User: The target is a DUF4250 domain-containing protein from a Verrucomicrobiales bacterium.

Target sequence: MKLTSFETIDSHLLFGLLNTALRNDFDDLEDLSKFHDLDQERLLQKLREAGYHYRADLNQFRPTASR

Starting minibinder: MSRRERRRRKERILRRLARKAERIEGLDPQLEMFFLLFRKLLGEEENREEVREDLEILKEYMRKKAAEIPDENVRRKAEELMEEVFSLD

Co-folded model of the target and the binder:
Amino acid sequence: MKLTSFETIDSHLLFGLLNTALRNDFDDLEDLSKFHDLDQERLLQKLREAGYHYRADLNQFRPTASR
Amino acid sequence: MSRRERRRRKERILRRLARKAERIEGLDPQLEMFFLLFRKLLGEEENREEVREDLEILKEYMRKKAAEIPDENVRRKAEELMEEVFSLD
Repeated sequence: MKLTSFETIDSHLLFGLLNTALRNDFDDLEDLSKFHDLDQERLLQKLREAGYHYRADLNQFRPTASR
Repeated sequence: MSRRERRRRKERILRRLARKAERIEGLDPQLEMFFLLFRKLLGEEENREEVREDLEILKEYMRKKAAEIPDENVRRKAEELMEEVFSLD
């Protein structure tokens, strides 16, 4: 799936799509952002507003609040 | 049951459920994408334990999206399909 227009994608769907792409296809978020020609800061803000943050050590987005 | 037998059974069930999802006329395209992603993650779960938390998060939001469907017939079909898919563990 192309993530070029990520801003129209439901943020929780986007969470799952990004994690899947990072696990299988990309070494880090910068690599993914370059491949899809997307604004990494806007991507991060969208996920943050939905309650997710990027963990570089895991190469995955995770919920910000742990329960 | 062997690991190979569990995978084969799960794959057969997932193919049947994918055909059911394609038949739900009027389903929100993004909800259809949720179903496709959930199927993919179920296939990856046996090899990547970290995806299990992602599956639980997606279940929560798929339920919310389905409950928001205005057409009762479409909503009922979507919710029935979700619970069948979620029961695959």

All structures and outcomes discussed here are computed predictions, and none is an experimental measurement.

What does R23K+L41V+K65R do to the binder?

Expert: Predicted binding is stronger, so this design becomes the template, the base for further substitutions. Arg65 forms a salt bridge with target Asp10, which Lys65 only grazed. Val41, like the leucine before it, just brushes target Thr20 and Arg23, and the binder's loop position 23 stays off the interface. The new bridge is the likeliest cause, though it is not tested alone.

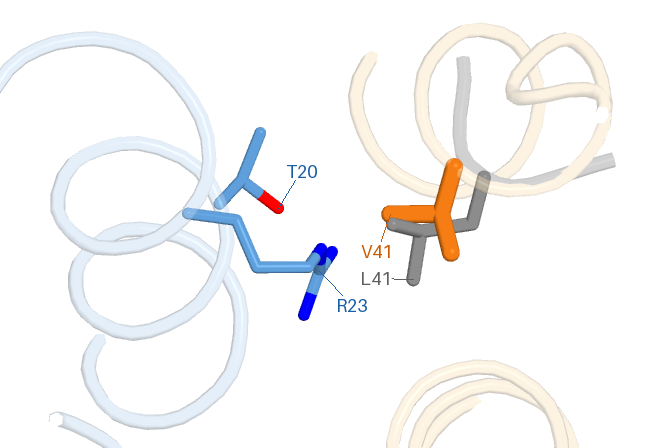
L41V beside target Thr20 and Arg23, with the old side chain gray, the new one orange and target residues blue. These views use one predicted model apiece and draw its polar contacts as dashes; the discussion ignores those that don't recur across predictions.

User: What about R16G+M33Q+L37V?

Expert: Predicted binding is much weaker. In helix 2, Val37 loses leucine's contact with target Thr20, while Gln33 still lies against target Met1 and Leu13. Binder Gln30 also slips off target Ile9. Position 16 has no lasting target contact, but glycine may destabilize helix 1.

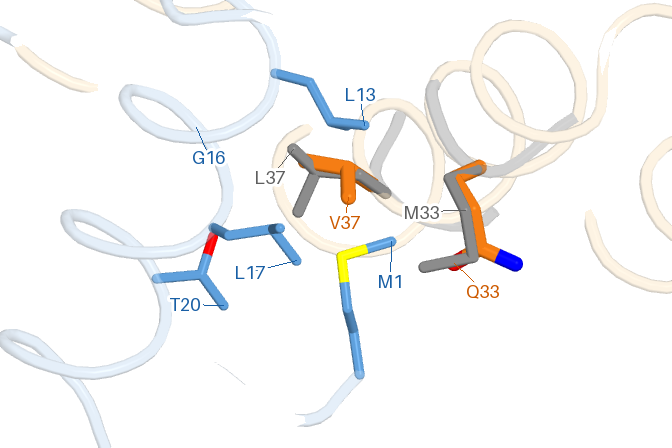
L37V and M33Q with target Met1, Leu13, Gly16, Leu17 and Thr20.

User: And M33Q+E46A+N47D?

Expert: Predicted binding is essentially unchanged, and the template stays. Gln33 retains methionine's partners, Ala46 only skims target Arg23, and Asp47 remains off the interface. Glutamine seems tolerated at 33, which points to R16G or L37V in the previous design's loss.

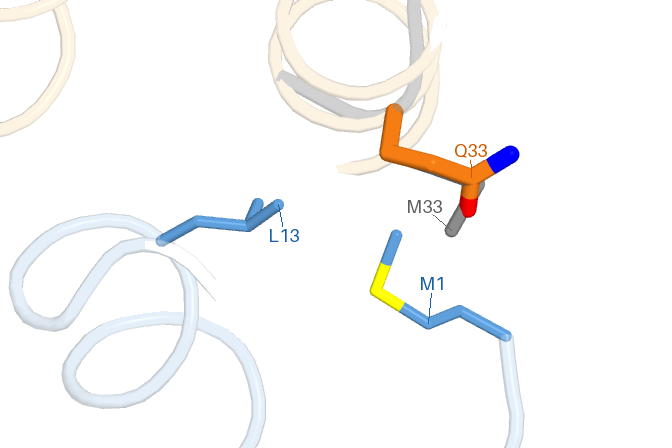
M33Q with target Met1 and Leu13.

User: How does F34Y+R48G+E68K fare?

Expert: It gives stronger predicted binding and becomes the template. Tyr34 in helix 2 keeps phenylalanine's contacts with target Asp10, His12 and Leu13, adding hydrogen bonds to Asp10 and the Leu13 backbone. Gly48 removes a positive loop charge near target Arg23, while position 68 stays out of contact. Both the added bonds and the reduced repulsion may help.

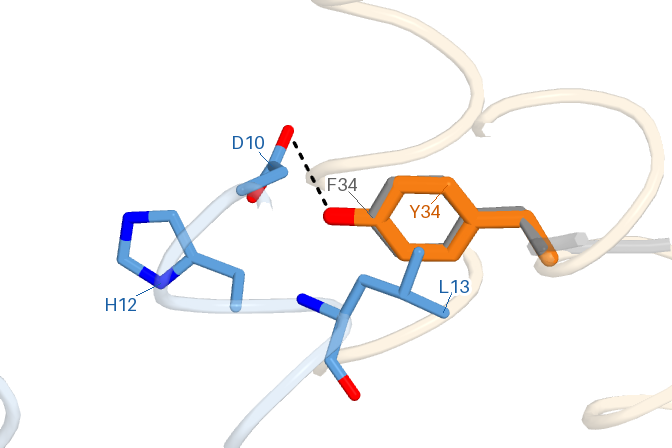
F34Y with target Asp10, His12 and Leu13.

User: What happens with M33Y+L37V+E53L?

Expert: Binding is predicted to be weaker. Tyr33 additionally reaches target Leu17, but Val37 again loses target Thr20. In helix 3, Leu53 still meets target Pro63 but cannot replace glutamate's salt bridge to target Arg62. Either loss could outweigh the extra contact.

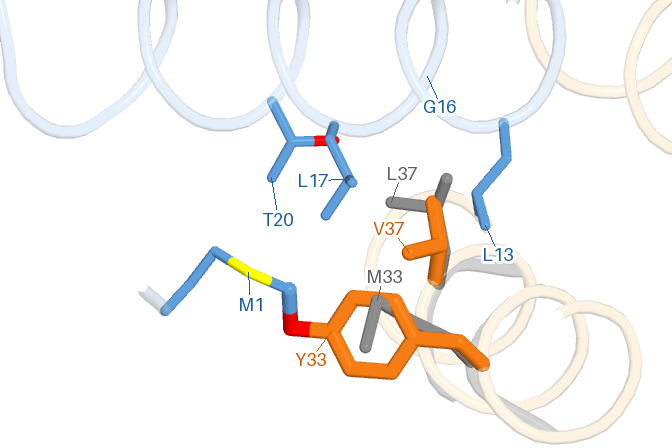
L37V and M33Y with target Met1, Leu13, Gly16, Leu17 and Thr20.

User: And M33R+E44P+E53A?

Expert: This design has far weaker predicted binding. Arg33 leaves target Met1 and Leu13 for Thr8 and Ile9. Pro44 gives up glutamate's salt bridge to target Arg23 and hydrogen bonds to Thr20 and Asn24, and may distort helix 2. Ala53 releases target Arg62 and Pro63, so both target arginines lose an acidic partner.

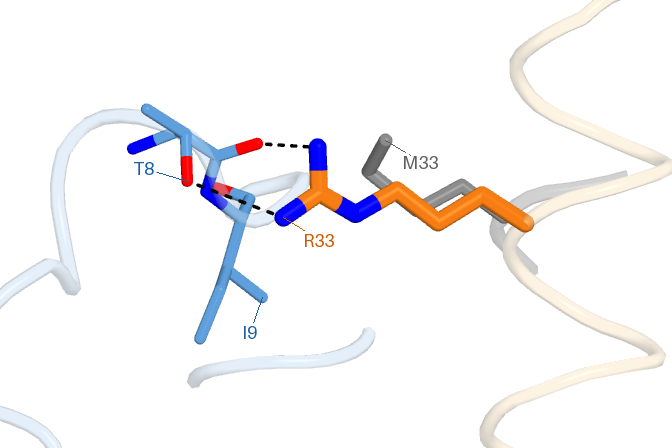
M33R with target Thr8 and Ile9, the old binder overlaid on the new pose.

User: What does Y34L+I57L+Y61R give?

Expert: Much weaker predicted binding, with no reliable placement of the binder. In the template, Tyr34 and Tyr61 both meet target His12, while Ile57 rests against target Phe15, Tyr52 and Pro63. Removing both rings plausibly undermines that packing, but the new contacts cannot be trusted.

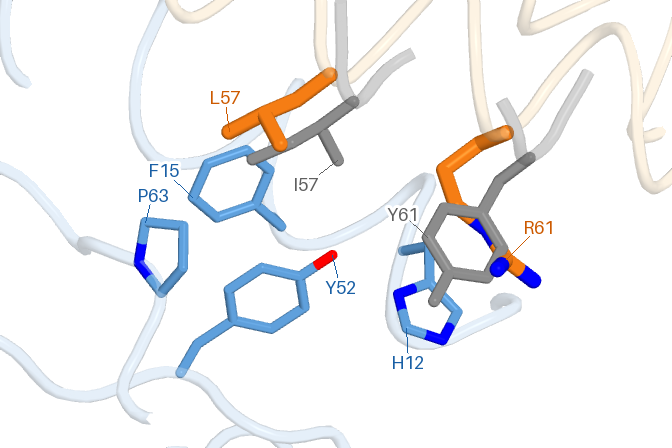
I57L and Y61R with target His12, Phe15, Tyr52 and Pro63.

User: How about M33V+V41W+I57W?

Expert: Predicted binding is again far weaker, and the binding arrangement is uncertain. Tryptophan may be too bulky for Ile57's place beside target Phe15, or for position 41 near target Arg23. Valine may also lack Met33's reach. These possibilities cannot be separated here.

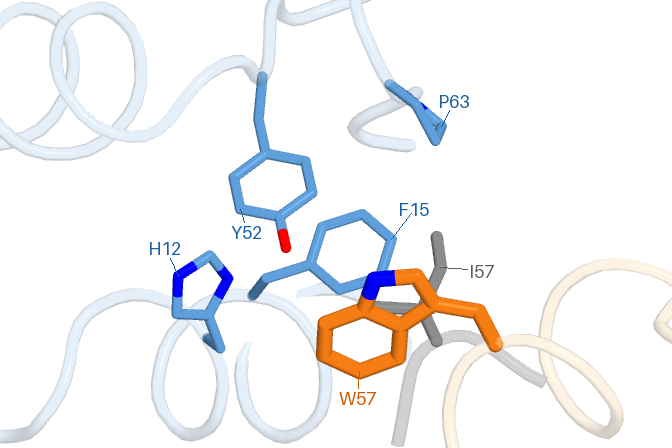
I57W with target His12, Phe15, Tyr52 and Pro63.

User: And E49D+D54W+Y61Q?

Expert: The prediction is much weaker binding. Asp54 in helix 3 bridges target Arg23 and Arg62 and hydrogen-bonds to Asn19. Trp54 abandons those bonds, lying against target Phe15, Gly16 and Tyr52 and bonding to the His12 backbone. Gln61 touches target Asp10 and His12, binder Tyr34 loses His12, and position 49 has little contact to lose. Breaking Asp54's polar network is a likely cost.

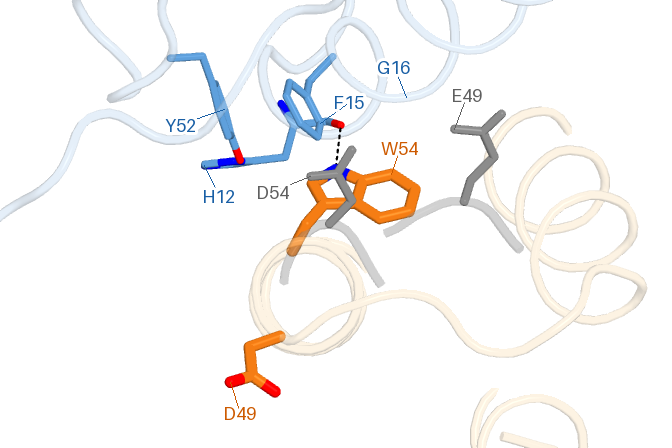
D54W and E49D with target His12, Phe15, Gly16 and Tyr52, the old binder overlaid on the new pose.

User: What comes of Q30M+E50Q+D54L?

Expert: Predicted binding becomes far weaker, and no dependable pose emerges. Leucine resembles Asp54 in shape but cannot pair with arginines, and methionine is ill suited to Gln30's hydrogen bonds with the target backbone at Thr8 and Asp10. E50Q removes another negative charge near target Arg62. Lost polar pairing may explain the result.

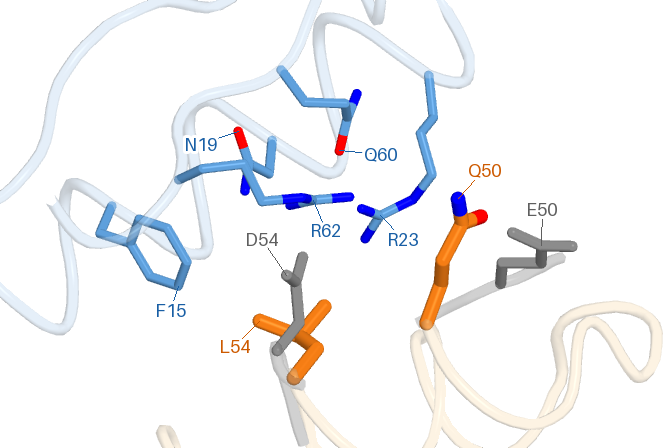
D54L and E50Q overlaid on the template's pose, with target Phe15, Asn19, Arg23, Gln60 and Arg62.

User: What about L37H+E53Y+D54N?

Expert: Much weaker binding is predicted. His37 gains hydrogen bonds to target Thr20 and the Gly16 backbone, and Tyr53 spreads over target Phe15, Arg62 and Pro63. However, the salt bridges from 53 and 54 vanish, with Asn54 bonding to target Thr20 instead. A new bridge from binder Glu50 to Arg62 apparently does not compensate.

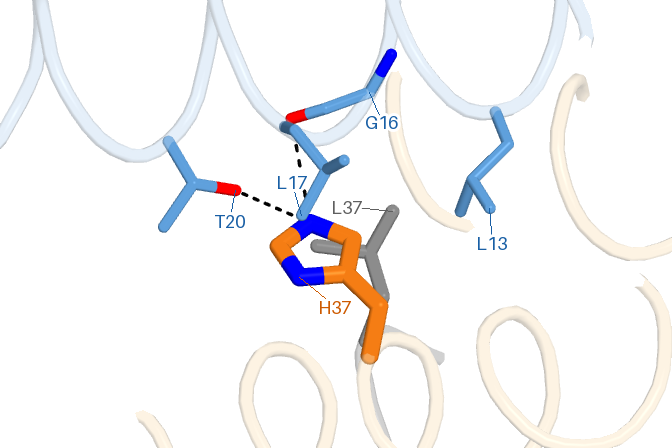
L37H with target Leu13, Gly16, Leu17 and Thr20.

User: And V41I+E44F+D54N?

Expert: Predicted binding is far weaker than the template's. Asn54 keeps aspartate's contacts with target Phe15 and Asn19 but not its salt bridges. Phe44 loses glutamate's polar bonds and only grazes target Asn24, while Ile41 stays marginal. Target Arg23 thus loses both acidic partners, suggesting that charge matters here.

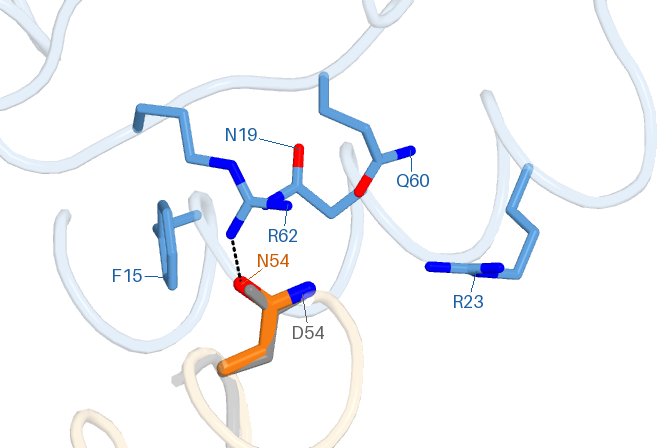
D54N with target Phe15, Asn19, Arg23, Gln60 and Arg62.

User: How does V41I+Y61F+E80R compare?

Expert: Predicted binding is about level, so the template is kept. Phe61 rests on target His12 as tyrosine does, implying that the hydroxyl is dispensable. Ile41 settles against target Thr20 without evident benefit, and position 80 in helix 4 stays off the interface.

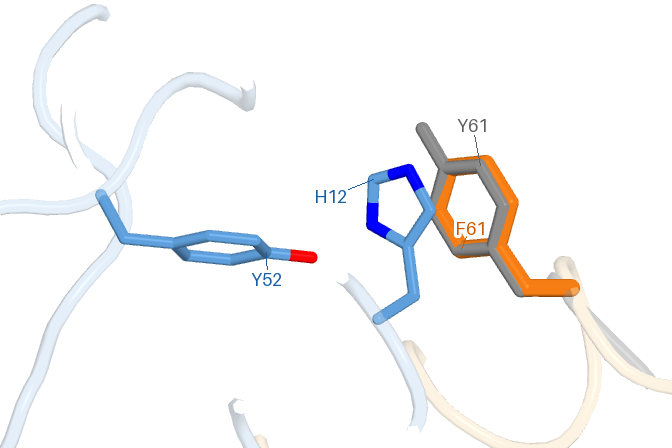
Y61F with target His12 and Tyr52.

User: What does R4E+A21L+P29E do?

Expert: It makes predicted binding stronger, and this is the new template. Positions 4 and 21 in helix 1 and 29 in helix 2 have no lasting target contact before or after. Elsewhere, binder Glu50 comes to rest on target Arg62, and Glu44 loses its hydrogen bond to target Thr20. The contacts do not explain the gain.

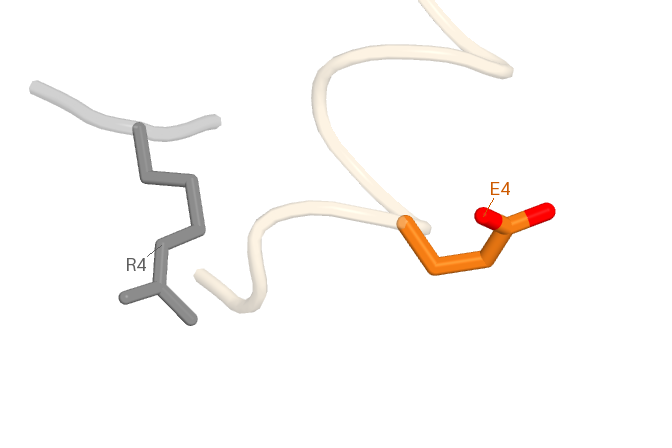
R4E, the old binder overlaid on the new pose, with no target residue near enough to draw.

User: And V41E+L58V+R65E?

Expert: Here predicted binding is much weaker. Glu41 gains a salt bridge to target Arg23 and a hydrogen bond to Thr20, and Val58 meets target Phe15. But Glu65 puts a like charge beside target Asp10 in place of a bridge, and binder Tyr34 loses packing with Asp10 and His12. That repulsion plausibly outweighs the gains.

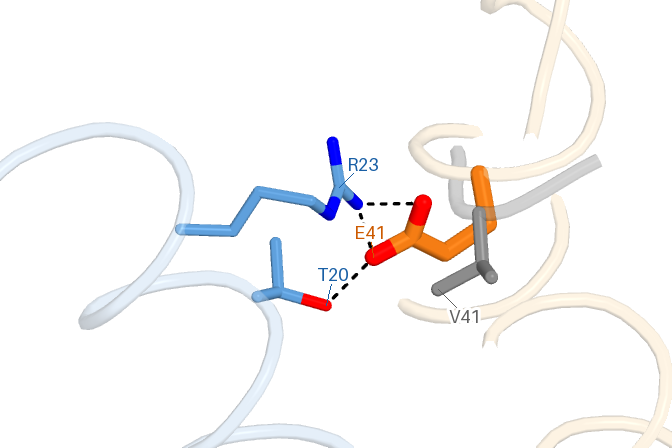
V41E with target Thr20 and Arg23.

User: What happens with E44R+E53A+R65K?

Expert: Predicted binding is far weaker, leaving the binder's position unresolved. All three template residues form salt bridges, to target Arg23, Arg62 and Asp10 respectively. Arg44 would probably repel Arg23, Ala53 has no charge, and Lys65 hardly reached Asp10 in the starting design.

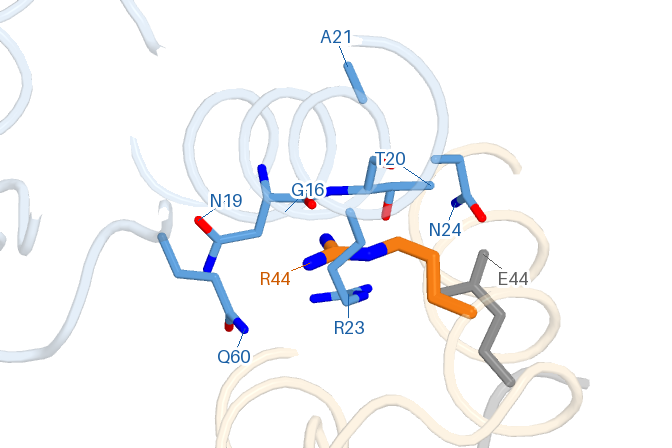
E44R overlaid on the template's pose, with target residues including Thr20, Arg23 and Asn24.

User: How about Q30H+L37G+E44P?

Expert: The result is weaker predicted binding. His30 loses glutamine's hydrogen bonds to the target backbone, Gly37 only skims target Leu13 and Leu17, and Pro44 drops target Arg23 and Asn24. Binder Val41 and Leu58 pick up target Gly16 and Leu13 respectively, which may cushion the loss.

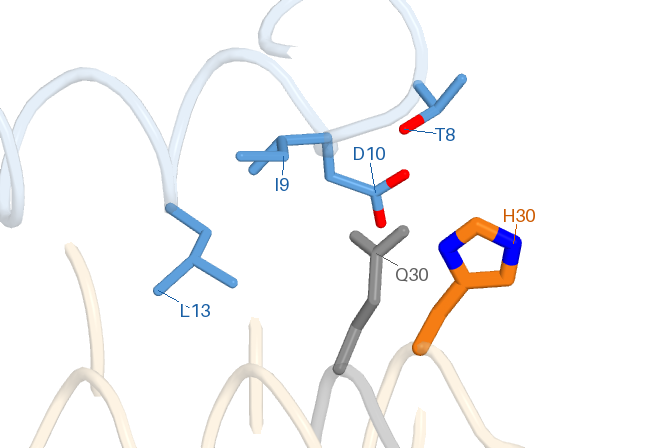
Q30H with target Thr8, Ile9, Asp10 and Leu13.

User: And M33E+L37F+E44G?

Expert: Predicted binding turns much weaker. Glu33 keeps target Met1 but loses the hydrophobic Leu13, which Phe37 adds to leucine's contacts. Gly44 forfeits the bonds to target Arg23 and Asn24 and may loosen helix 2. The lost contacts implicate 33 and 44, though the bulkier Phe37 may contribute.

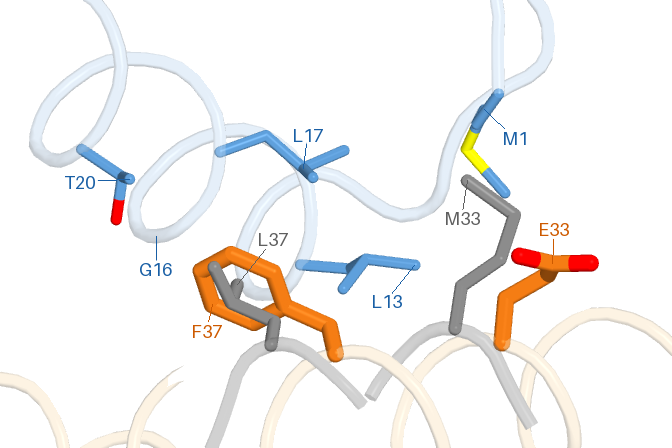
L37F and M33E with target Met1, Leu13, Gly16, Leu17 and Thr20.

User: Which design is best overall, and what does this target want?

Expert: The last template, with far stronger predicted binding than the start. It carries R23K+L41V+K65R, F34Y+R48G+E68K and R4E+A21L+P29E.

Final sequence: MSREERRRRKERILRRLARKLEKIEGLDEQLEMYFLLFRKVLGEEENGEEVREDLEILKEYMRKRAAKIPDENVRRKAEELMEEVFSLD

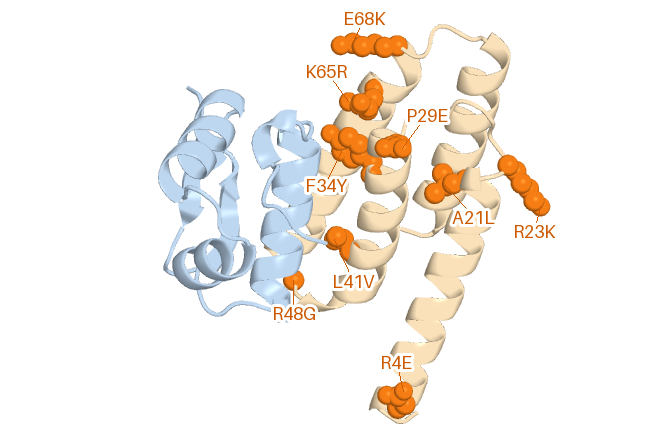
The final complex, with the target pale blue, the binder pale orange and side chains that differ from the start as orange spheres.

Binder helices 2 and 3 carry the interface. Because the substitutions come in groups, each position's preference is an inference.

The predictions favor acidic Glu44, Glu53 and Asp54 facing target Arg23 and Arg62, and basic Arg65 facing target Asp10. They also favor Gln30 for hydrogen bonds to the target backbone, and Tyr34 for combined packing and hydrogen bonding around target Asp10 and Leu13.

Medium-sized hydrophobic side chains suit the rest: Leu37 over target Gly16, Leu17 and Thr20, and Ile57 against target Phe15, Tyr52 and Pro63. Position 33 accepts methionine or glutamine, and position 61 accepts tyrosine or phenylalanine against target His12.

The predictions disfavor neutralizing those acids, placing like charges near target Asp10 or Arg23, putting tryptophan at 54 or 57, shortening Leu37, and introducing proline or glycine at 44. Extra contacts repeatedly fail to make up for lost salt bridges.